# Nanobody mutations against a DUF2007 domain-containing protein

Target, a DUF2007 domain-containing protein from the Chryseobacterium group: MELITLRIFNTEIEAEMLKIFLETNGVEAFVFGNILANTYNLFNTTSGGVQLKVSENDFEKANELMTEFYNKDNQ

Starting nanobody, numbered sequentially along the chain: QLQLVESGGGLVQAGGSLRLSCTASGSTDIMGWFRQGPGKEREFVAYIRWDDGSTYYADSVKGRFTISRDNAKNTLYLQMNSLKSEDTAVYYCAAVPDSDRSRFVWGKGTRVTVSS

Predicted structure:
Amino acid sequence: MELITLRIFNTEIEAEMLKIFLETNGVEAFVFGNILANTYNLFNTTSGGVQLKVSENDFEKANELMTEFYNKDNQ
Amino acid sequence: QLQLVESGGGLVQAGGSLRLSCTASGSTDIMGWFRQGPGKEREFVAYIRWDDGSTYYADSVKGRFTISRDNAKNTLYLQMNSLKSEDTAVYYCAAVPDSDRSRFVWGKGTRVTVSS
Repeated sequence: MELITLRIFNTEIEAEMLKIFLETNGVEAFVFGNILANTYNLFNTTSGGVQLKVSENDFEKANELMTEFYNKDNQ
Repeated sequence: QLQLVESGGGLVQAGGSLRLSCTASGSTDIMGWFRQGPGKEREFVAYIRWDDGSTYYADSVKGRFTISRDNAKNTLYLQMNSLKSEDTAVYYCAAVPDSDRSRFVWGKGTRVTVSS
């Protein structure tokens, strides 16, 4: 099983909100790049931010849910 | 379970101000605002962690919008100043309940229209 990056965020809390939405809808998600709590590093030039990842088996479903999260249809 | 009720949307002239409110029916861990403009993705605006009061803002609204809360009323506010036509959107309240952190809740949305 391979984890695939679904989306990159500037803050952990943004990633956490989407993670919770995915899990509410049955897709397990994992947050990577919470770097300041685990690795104290002033210049992390390799950081793409906070990454939210899902299994490759869930990627298509996760992508559909992410689209719903950010592109709510009209009321 | 947890319900969110937004209010305060409306029509406002560019340069004007508007205050949005969102009342939660119960305790929350995280509350925030997203918005979706015409033909755009819904985007993050601002949110607050209730336990320590930490706030975060999208770059596009920093210095113009202020998020705040009233703990006694379980109410989140968004003070929007120096409004621009680009701020025209449906604004959605979002929350994670304190009692069940695995549940994400959206409000119905409130429309803000900024006229030039």

All structures and binding changes here are computed predictions, not measurements.

## A94G, R103F and F104Y

This mutant trims A94 at the base of the binder's CDR3 loop and alters R103 and F104 near its end. The starting nanobody, the first parent sequence, has no reliable placement on the target, so its contacts are unknown. Per the model, these mutations probably lower affinity. The mutant cannot be placed either, which leaves the loss unexplained.

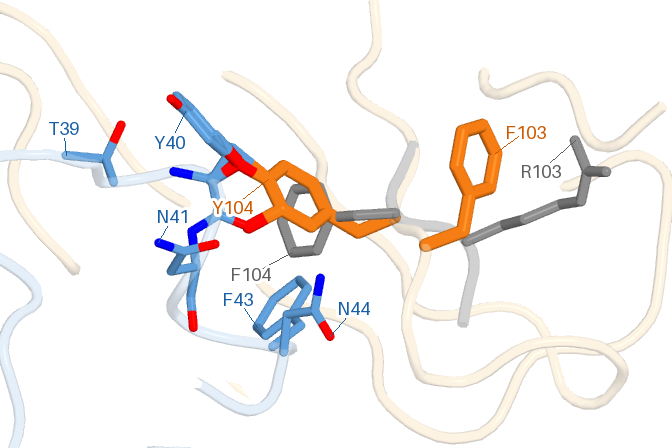
F104Y and R103F near target Y40, N41 and F43, with the parent laid onto the mutant's pose, old side chains in gray, new ones in orange and target residues in blue. Here and below, any dashes link polar atoms that lie close in one sampled model; the discussion ignores those that don't recur across predictions.

## Y47I, R49S and F104Y

Two large side chains around CDR2 shrink and F104 gains a hydroxyl, all at positions without known partners. The combination is predicted to be detrimental to binding. No dependable binding mode emerges, and the parent sequence stays.

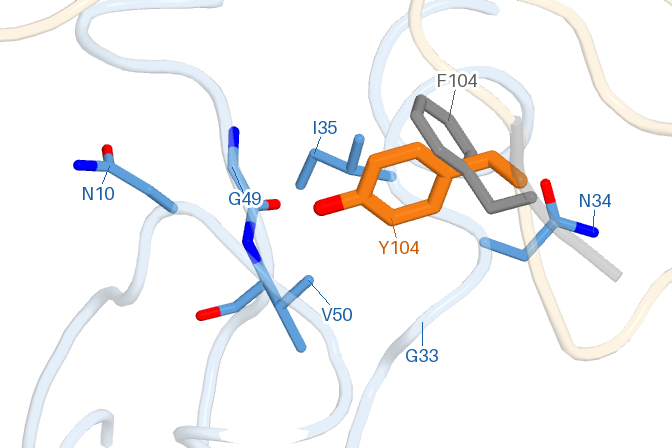
F104Y near target N10, N34 and I35, with the parent laid onto the mutant's pose.

## S102R and R103Y

These mutations move a CDR3 arginine one position earlier and put tyrosine in its place. What the old residues touch is unknown. The mutant is expected to underperform the parent sequence in binding, and its placement is too uncertain to suggest why.

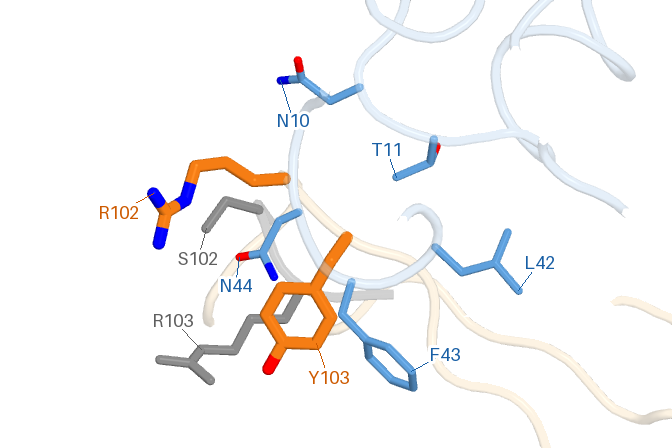
S102R and R103Y near target N10, L42 and F43, with the parent laid onto the mutant's pose.

## Y47N, R49T and R103F

Smaller polar residues replace the binder's Y47 and R49, while R103 becomes aromatic. None has an assignable contact beforehand. In the prediction, the set seems unfavorable to binding. It removes two positive charges, but without a settled structure their role is unclear.

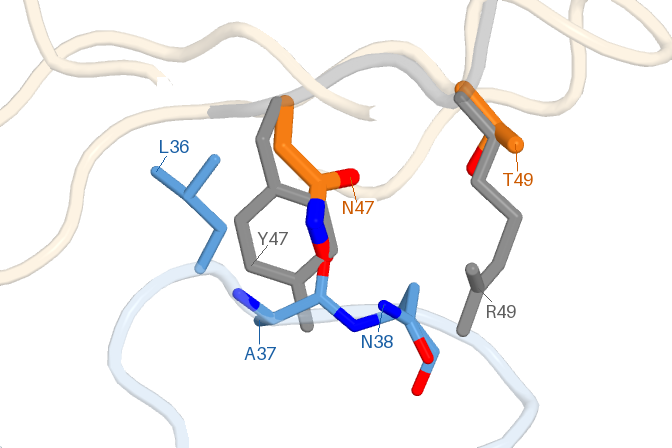
Y47N and R49T near target L36, A37 and N38, with the parent laid onto the mutant's pose.

## R49K, Y56L, R101K and S102Y

Two binder arginines become lysines, Y56 beside CDR2 becomes leucine, and S102 gains a ring. Their original contacts are undefined. The model suggests that affinity falls, although the charge is preserved. Where the mutant sits remains unresolved.

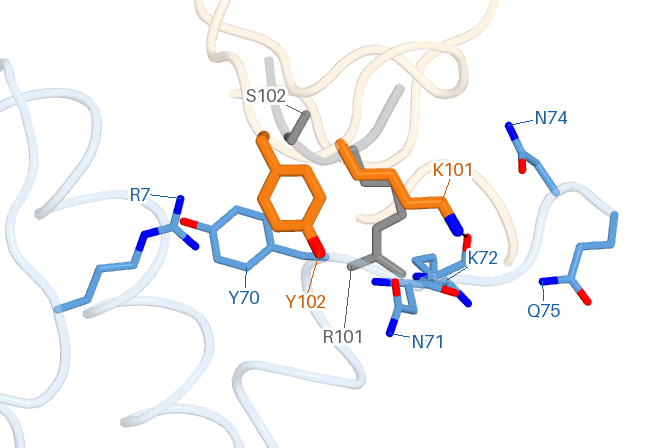
S102Y and R101K near target R7, Y70 and K72, with the parent laid onto the mutant's pose.

## I30W, Y47G, R49M and F104D

This mutant adds bulk in CDR1, strips a ring and a charge around CDR2, and puts an acid in CDR3, again with no known contacts to lose. The changes are predicted to be roughly neutral for binding. The pose is still doubtful, and the parent sequence is kept.

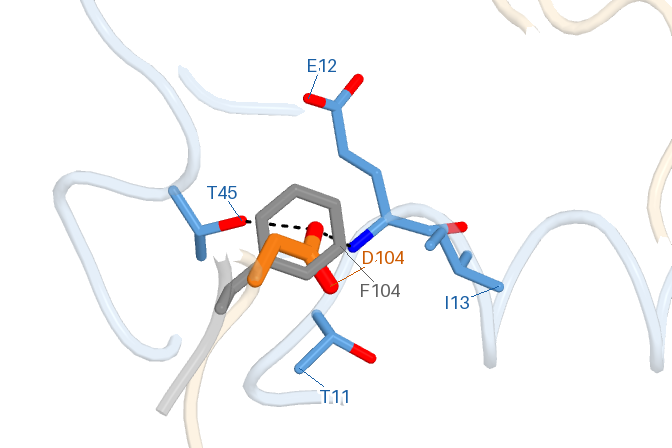
F104D near target T11, E12 and I13, with the parent laid onto the mutant's pose.

## R49W, V96L and F104I

Tryptophan replaces the binder's R49, and two hydrophobic CDR3 residues change shape. None has an established partner. The resulting binder falls short of the parent sequence in computed binding, with no trustworthy interface to explain the drop.

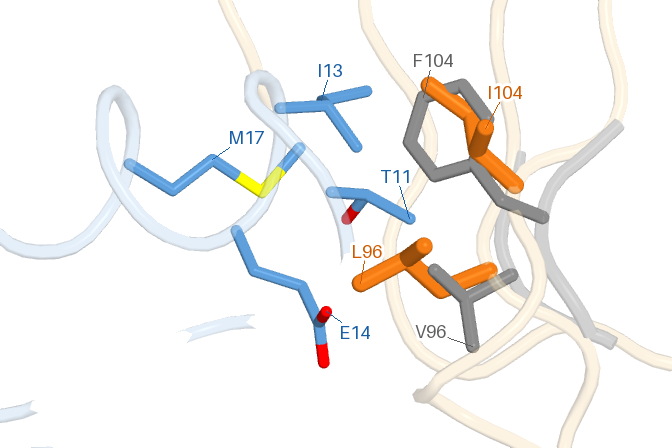
F104I and V96L near target I13, E14 and M17, with the parent laid onto the mutant's pose.

## Y47F, S102I and F104P

The binder's Y47 and S102 become nonpolar, and proline constrains the backbone at 104. Their earlier contacts cannot be assigned. As modelled, these mutations appear unfavorable to binding. The mutant also lacks a convincing pose, and the starting nanobody remains the parent sequence.

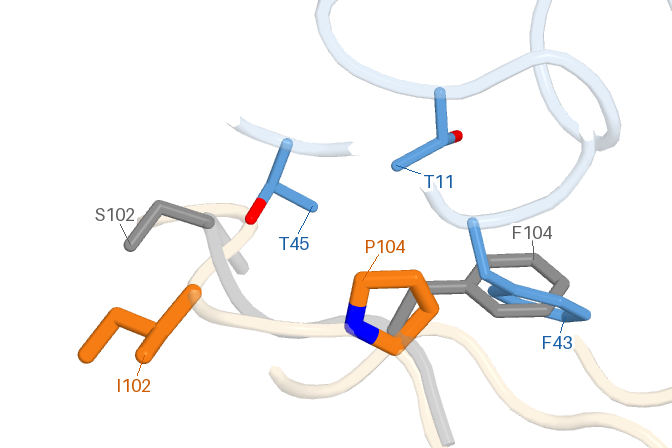
F104P and S102I near target T11, F43 and T45, with the parent laid onto the mutant's pose.

## P97A, S102R and R103Y

The earlier pair of CDR3 mutations returns alongside alanine in place of P97, in a loop with no defined contacts. Per the model, the three probably boost affinity greatly, and this mutant becomes the parent sequence.

A clear interface now appears. Binder R102 forms a salt bridge with target E16, and binder Y103 rests against target T24 farther along the helix. A97 makes no lasting contact, yet P97A is all that separates this mutant from the unsuccessful pair. Removing proline's backbone restriction may let CDR3 present the other two side chains properly. Whether P97A helps alone is untested.

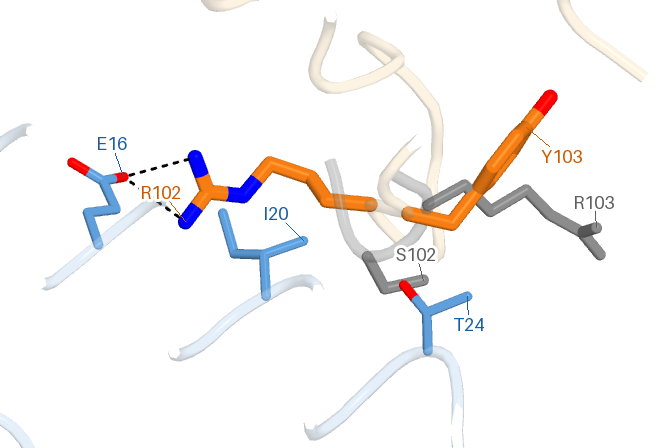
S102R and R103Y with target E16, I20 and T24.

## R102N and F104Y

In the parent sequence, R102 pairs with target E16. Binder F104 nestles among target M17, I20, F21 and F69 and makes a backbone hydrogen bond to target T24. Mutating both is predicted to be highly detrimental to binding.

The binder loses its defined placement. Asparagine cannot supply the salt bridge, and tyrosine may force a hydroxyl into a nonpolar patch. Either could account for the loss.

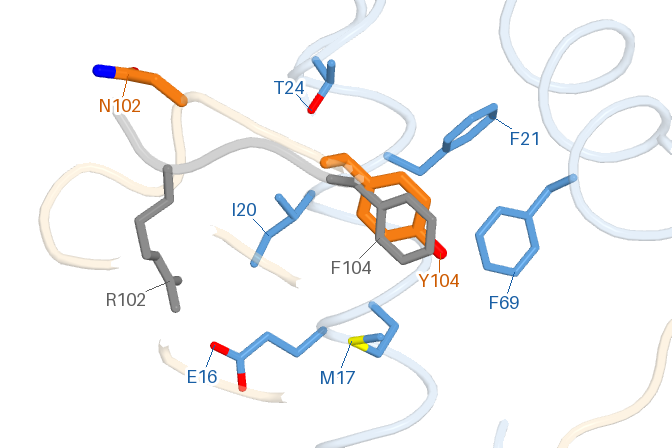
F104Y and R102N laid onto the parent's pose, with target E16, M17, I20, F21 and F69.

## I30G, D98L, S99G and D100P

Binder I30, in CDR1, touches target I13, E16 and M17, while CDR3 residues 98 to 100 have no consistent contact. The mutant outperforms the parent sequence in predicted binding, and all four mutations carry forward.

None of the new residues steadily engages the target, but framework residue F44 now packs against target I13. Losing I30 and reshaping CDR3 may let the binder settle differently, and removing two aspartates may ease repulsion from the target's glutamates. No single mutation can be credited.

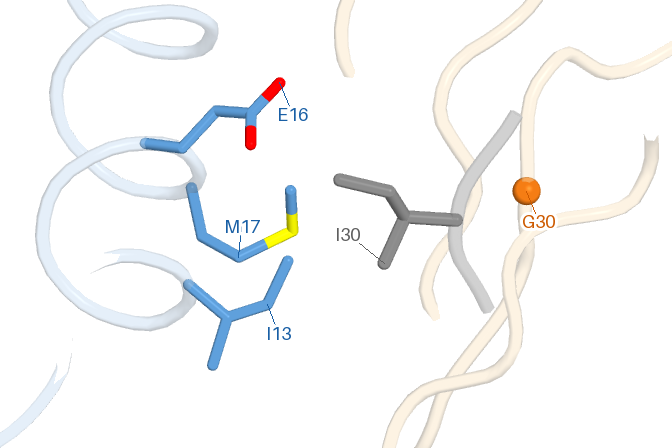
I30G with target I13, E16 and M17.

## T28V and D52S

Neither T28 in CDR1 nor D52 in CDR2 has a persistent target contact. Placed in the parent sequence, the two mutations seem favorable to modelled binding, and both are kept.

The new side chains make no steady contact either. Binder D29 now lies close to target E16, a like-charge pairing that should be a cost, so the contacts do not explain the gain. A lower negative charge on the binder is one possible reason.

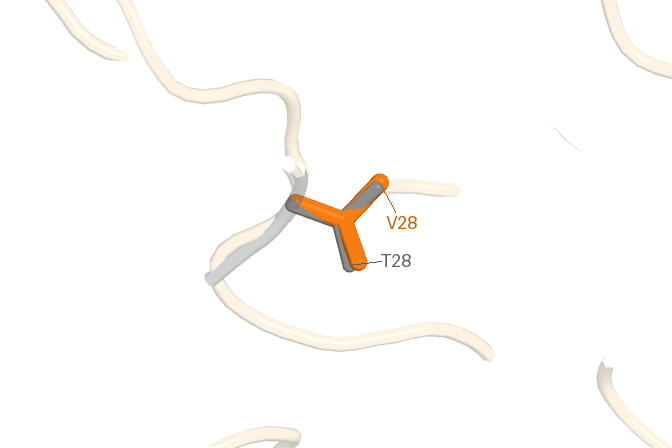
T28V, with no target residue close enough to be drawn.

## Y56M, V96L, R102M and F104H

Binder Y56 touches target I13, and V96 touches target M17 and I20. R102 bridges to target E16 while leaning on target I20, and F104 fills the nonpolar patch around target F21. The model indicates that these mutations sharply lower affinity.

No reliable pose survives. Losing the arginine's charge while putting polar histidine in the hydrophobic patch is a plausible cause, though Y56M and V96L may contribute.

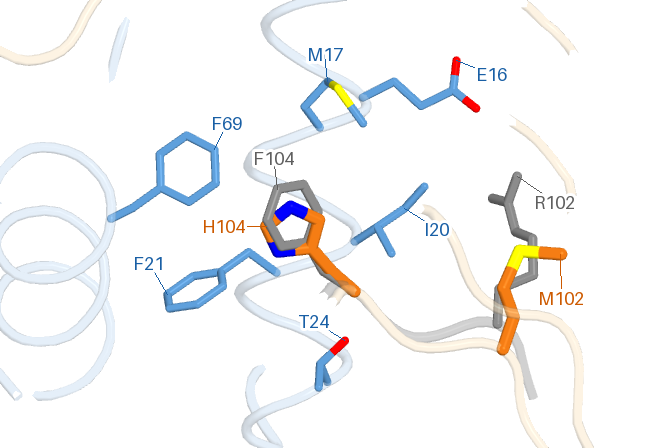
F104H and R102M laid onto the parent's pose, with target E16, M17, I20, F21 and F69.

## R49W and F104Y

Binder R49 provides another salt bridge to target E16, and F104 lies against target M17, I20, F21 and F69. This pair of mutations is predicted to be very damaging to binding.

The mutant can no longer be placed with confidence, even with R102 intact. Tryptophan removes a charge partner for target E16, and the tyrosine hydroxyl may again suit its nonpolar surroundings poorly. The two effects cannot be separated.

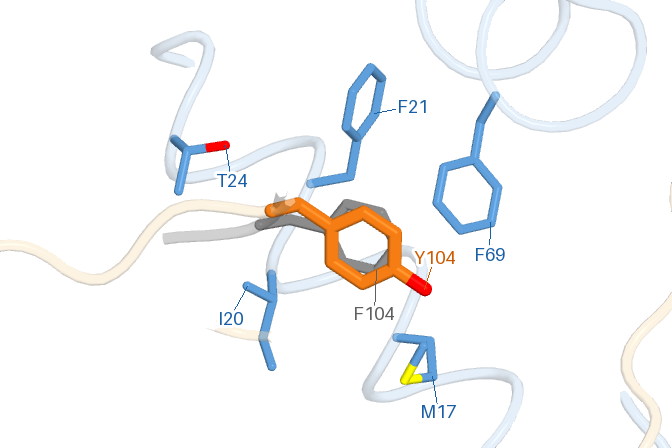
F104Y with target M17, I20, F21, T24 and F69.

## Y47L, V96W and R102M

Binder Y47 covers target I13 and M17, V96 meets target M17 and I20, and R102 engages target E16 and I20. The mutant is expected to bind far less well than the parent sequence.

Binder L47 and W96 keep the same partners, but M102 moves to target T24 and the salt bridge disappears. Binder L98 gains contact with target I20, and D29 moves away from target E16, while Y103 loses target T24 and F104 loses target M17. The missing charge, perhaps with crowding from tryptophan, seems to outweigh any added packing.

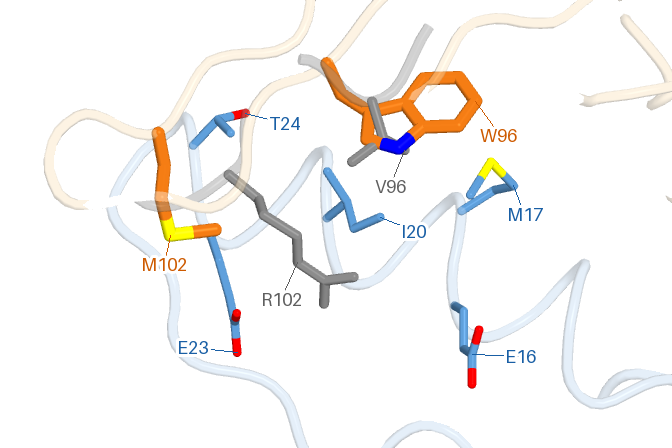
R102M and V96W with target E16, M17, I20, E23 and T24.

## D29Y, W50I, R102S and Y103D

Binder D29 sits near target E16, and W50 has no stable contact. R102 holds target E16 and I20, and Y103 rests on target T24. In the computed complex, these mutations appear strongly unfavorable to binding, so the parent sequence stands.

Binder Y29 and I50 make no steady contact, S102 only grazes target I20 and T24, and D103 still meets target T24. Binder R49 also loses its salt bridge, leaving target E16 without either arginine. That probably costs more than relieving the D29 repulsion gains.

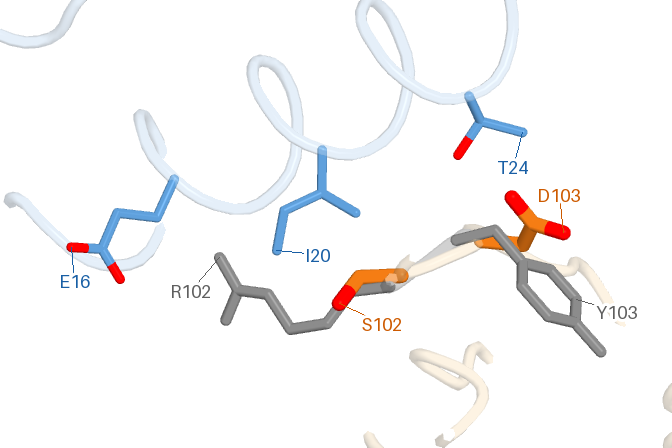
R102S and Y103D with target E16, I20 and T24.

## The design with T28V, I30G, D52S, P97A, D98L, S99G, D100P, S102R and R103Y

This is the best design overall. It has a confidently modelled interface and is predicted to bind far better than the starting nanobody.

Final sequence: QLQLVESGGGLVQAGGSLRLSCTASGSVDGMGWFRQGPGKEREFVAYIRWDSGSTYYADSVKGRFTISRDNAKNTLYLQMNSLKSEDTAVYYCAAVALGPRRYFVWGKGTRVTVSS

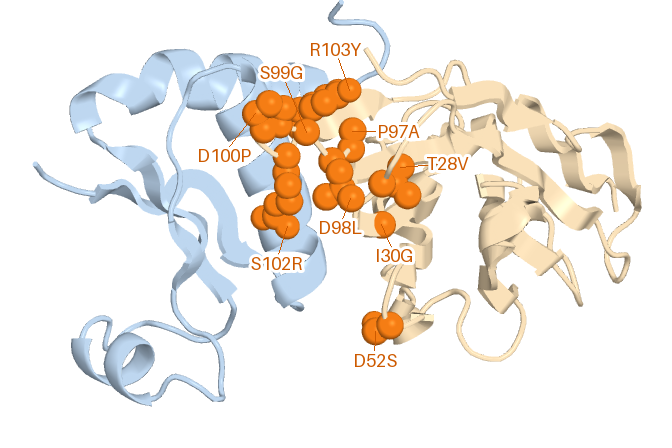
The whole final complex, with the target in pale blue, the binder in pale orange and side chains that differ from the start as orange spheres.

## What the predictions favor

The predictions favor a binder that covers the target's hydrophobic helical surface at I13, M17, I20, F21 and F69 while offering positive charge to target E16. Binder R49 and R102 supply that charge. Binder F104 provides a nonpolar ring for the patch, supported by compact V96 and aromatic F34, F44, Y47, Y56 and W106, with Y103 against target T24.

The framework adds polar contacts that no mutant probes. Binder E41 pairs with target R7, and binder Q36 and R42 hydrogen-bond to the target backbone between E68 and K72.

Residues without direct contacts matter too. Alanine is preferred to proline at binder position 97 when R102 and Y103 are present, and both later gains accompany the removal of loop aspartates.

The predictions argue against neutral replacements for binder R49 or R102, more polar rings at 104 and extra bulk at 96. Each of these appears only alongside other mutations, so the individual penalties remain inferences.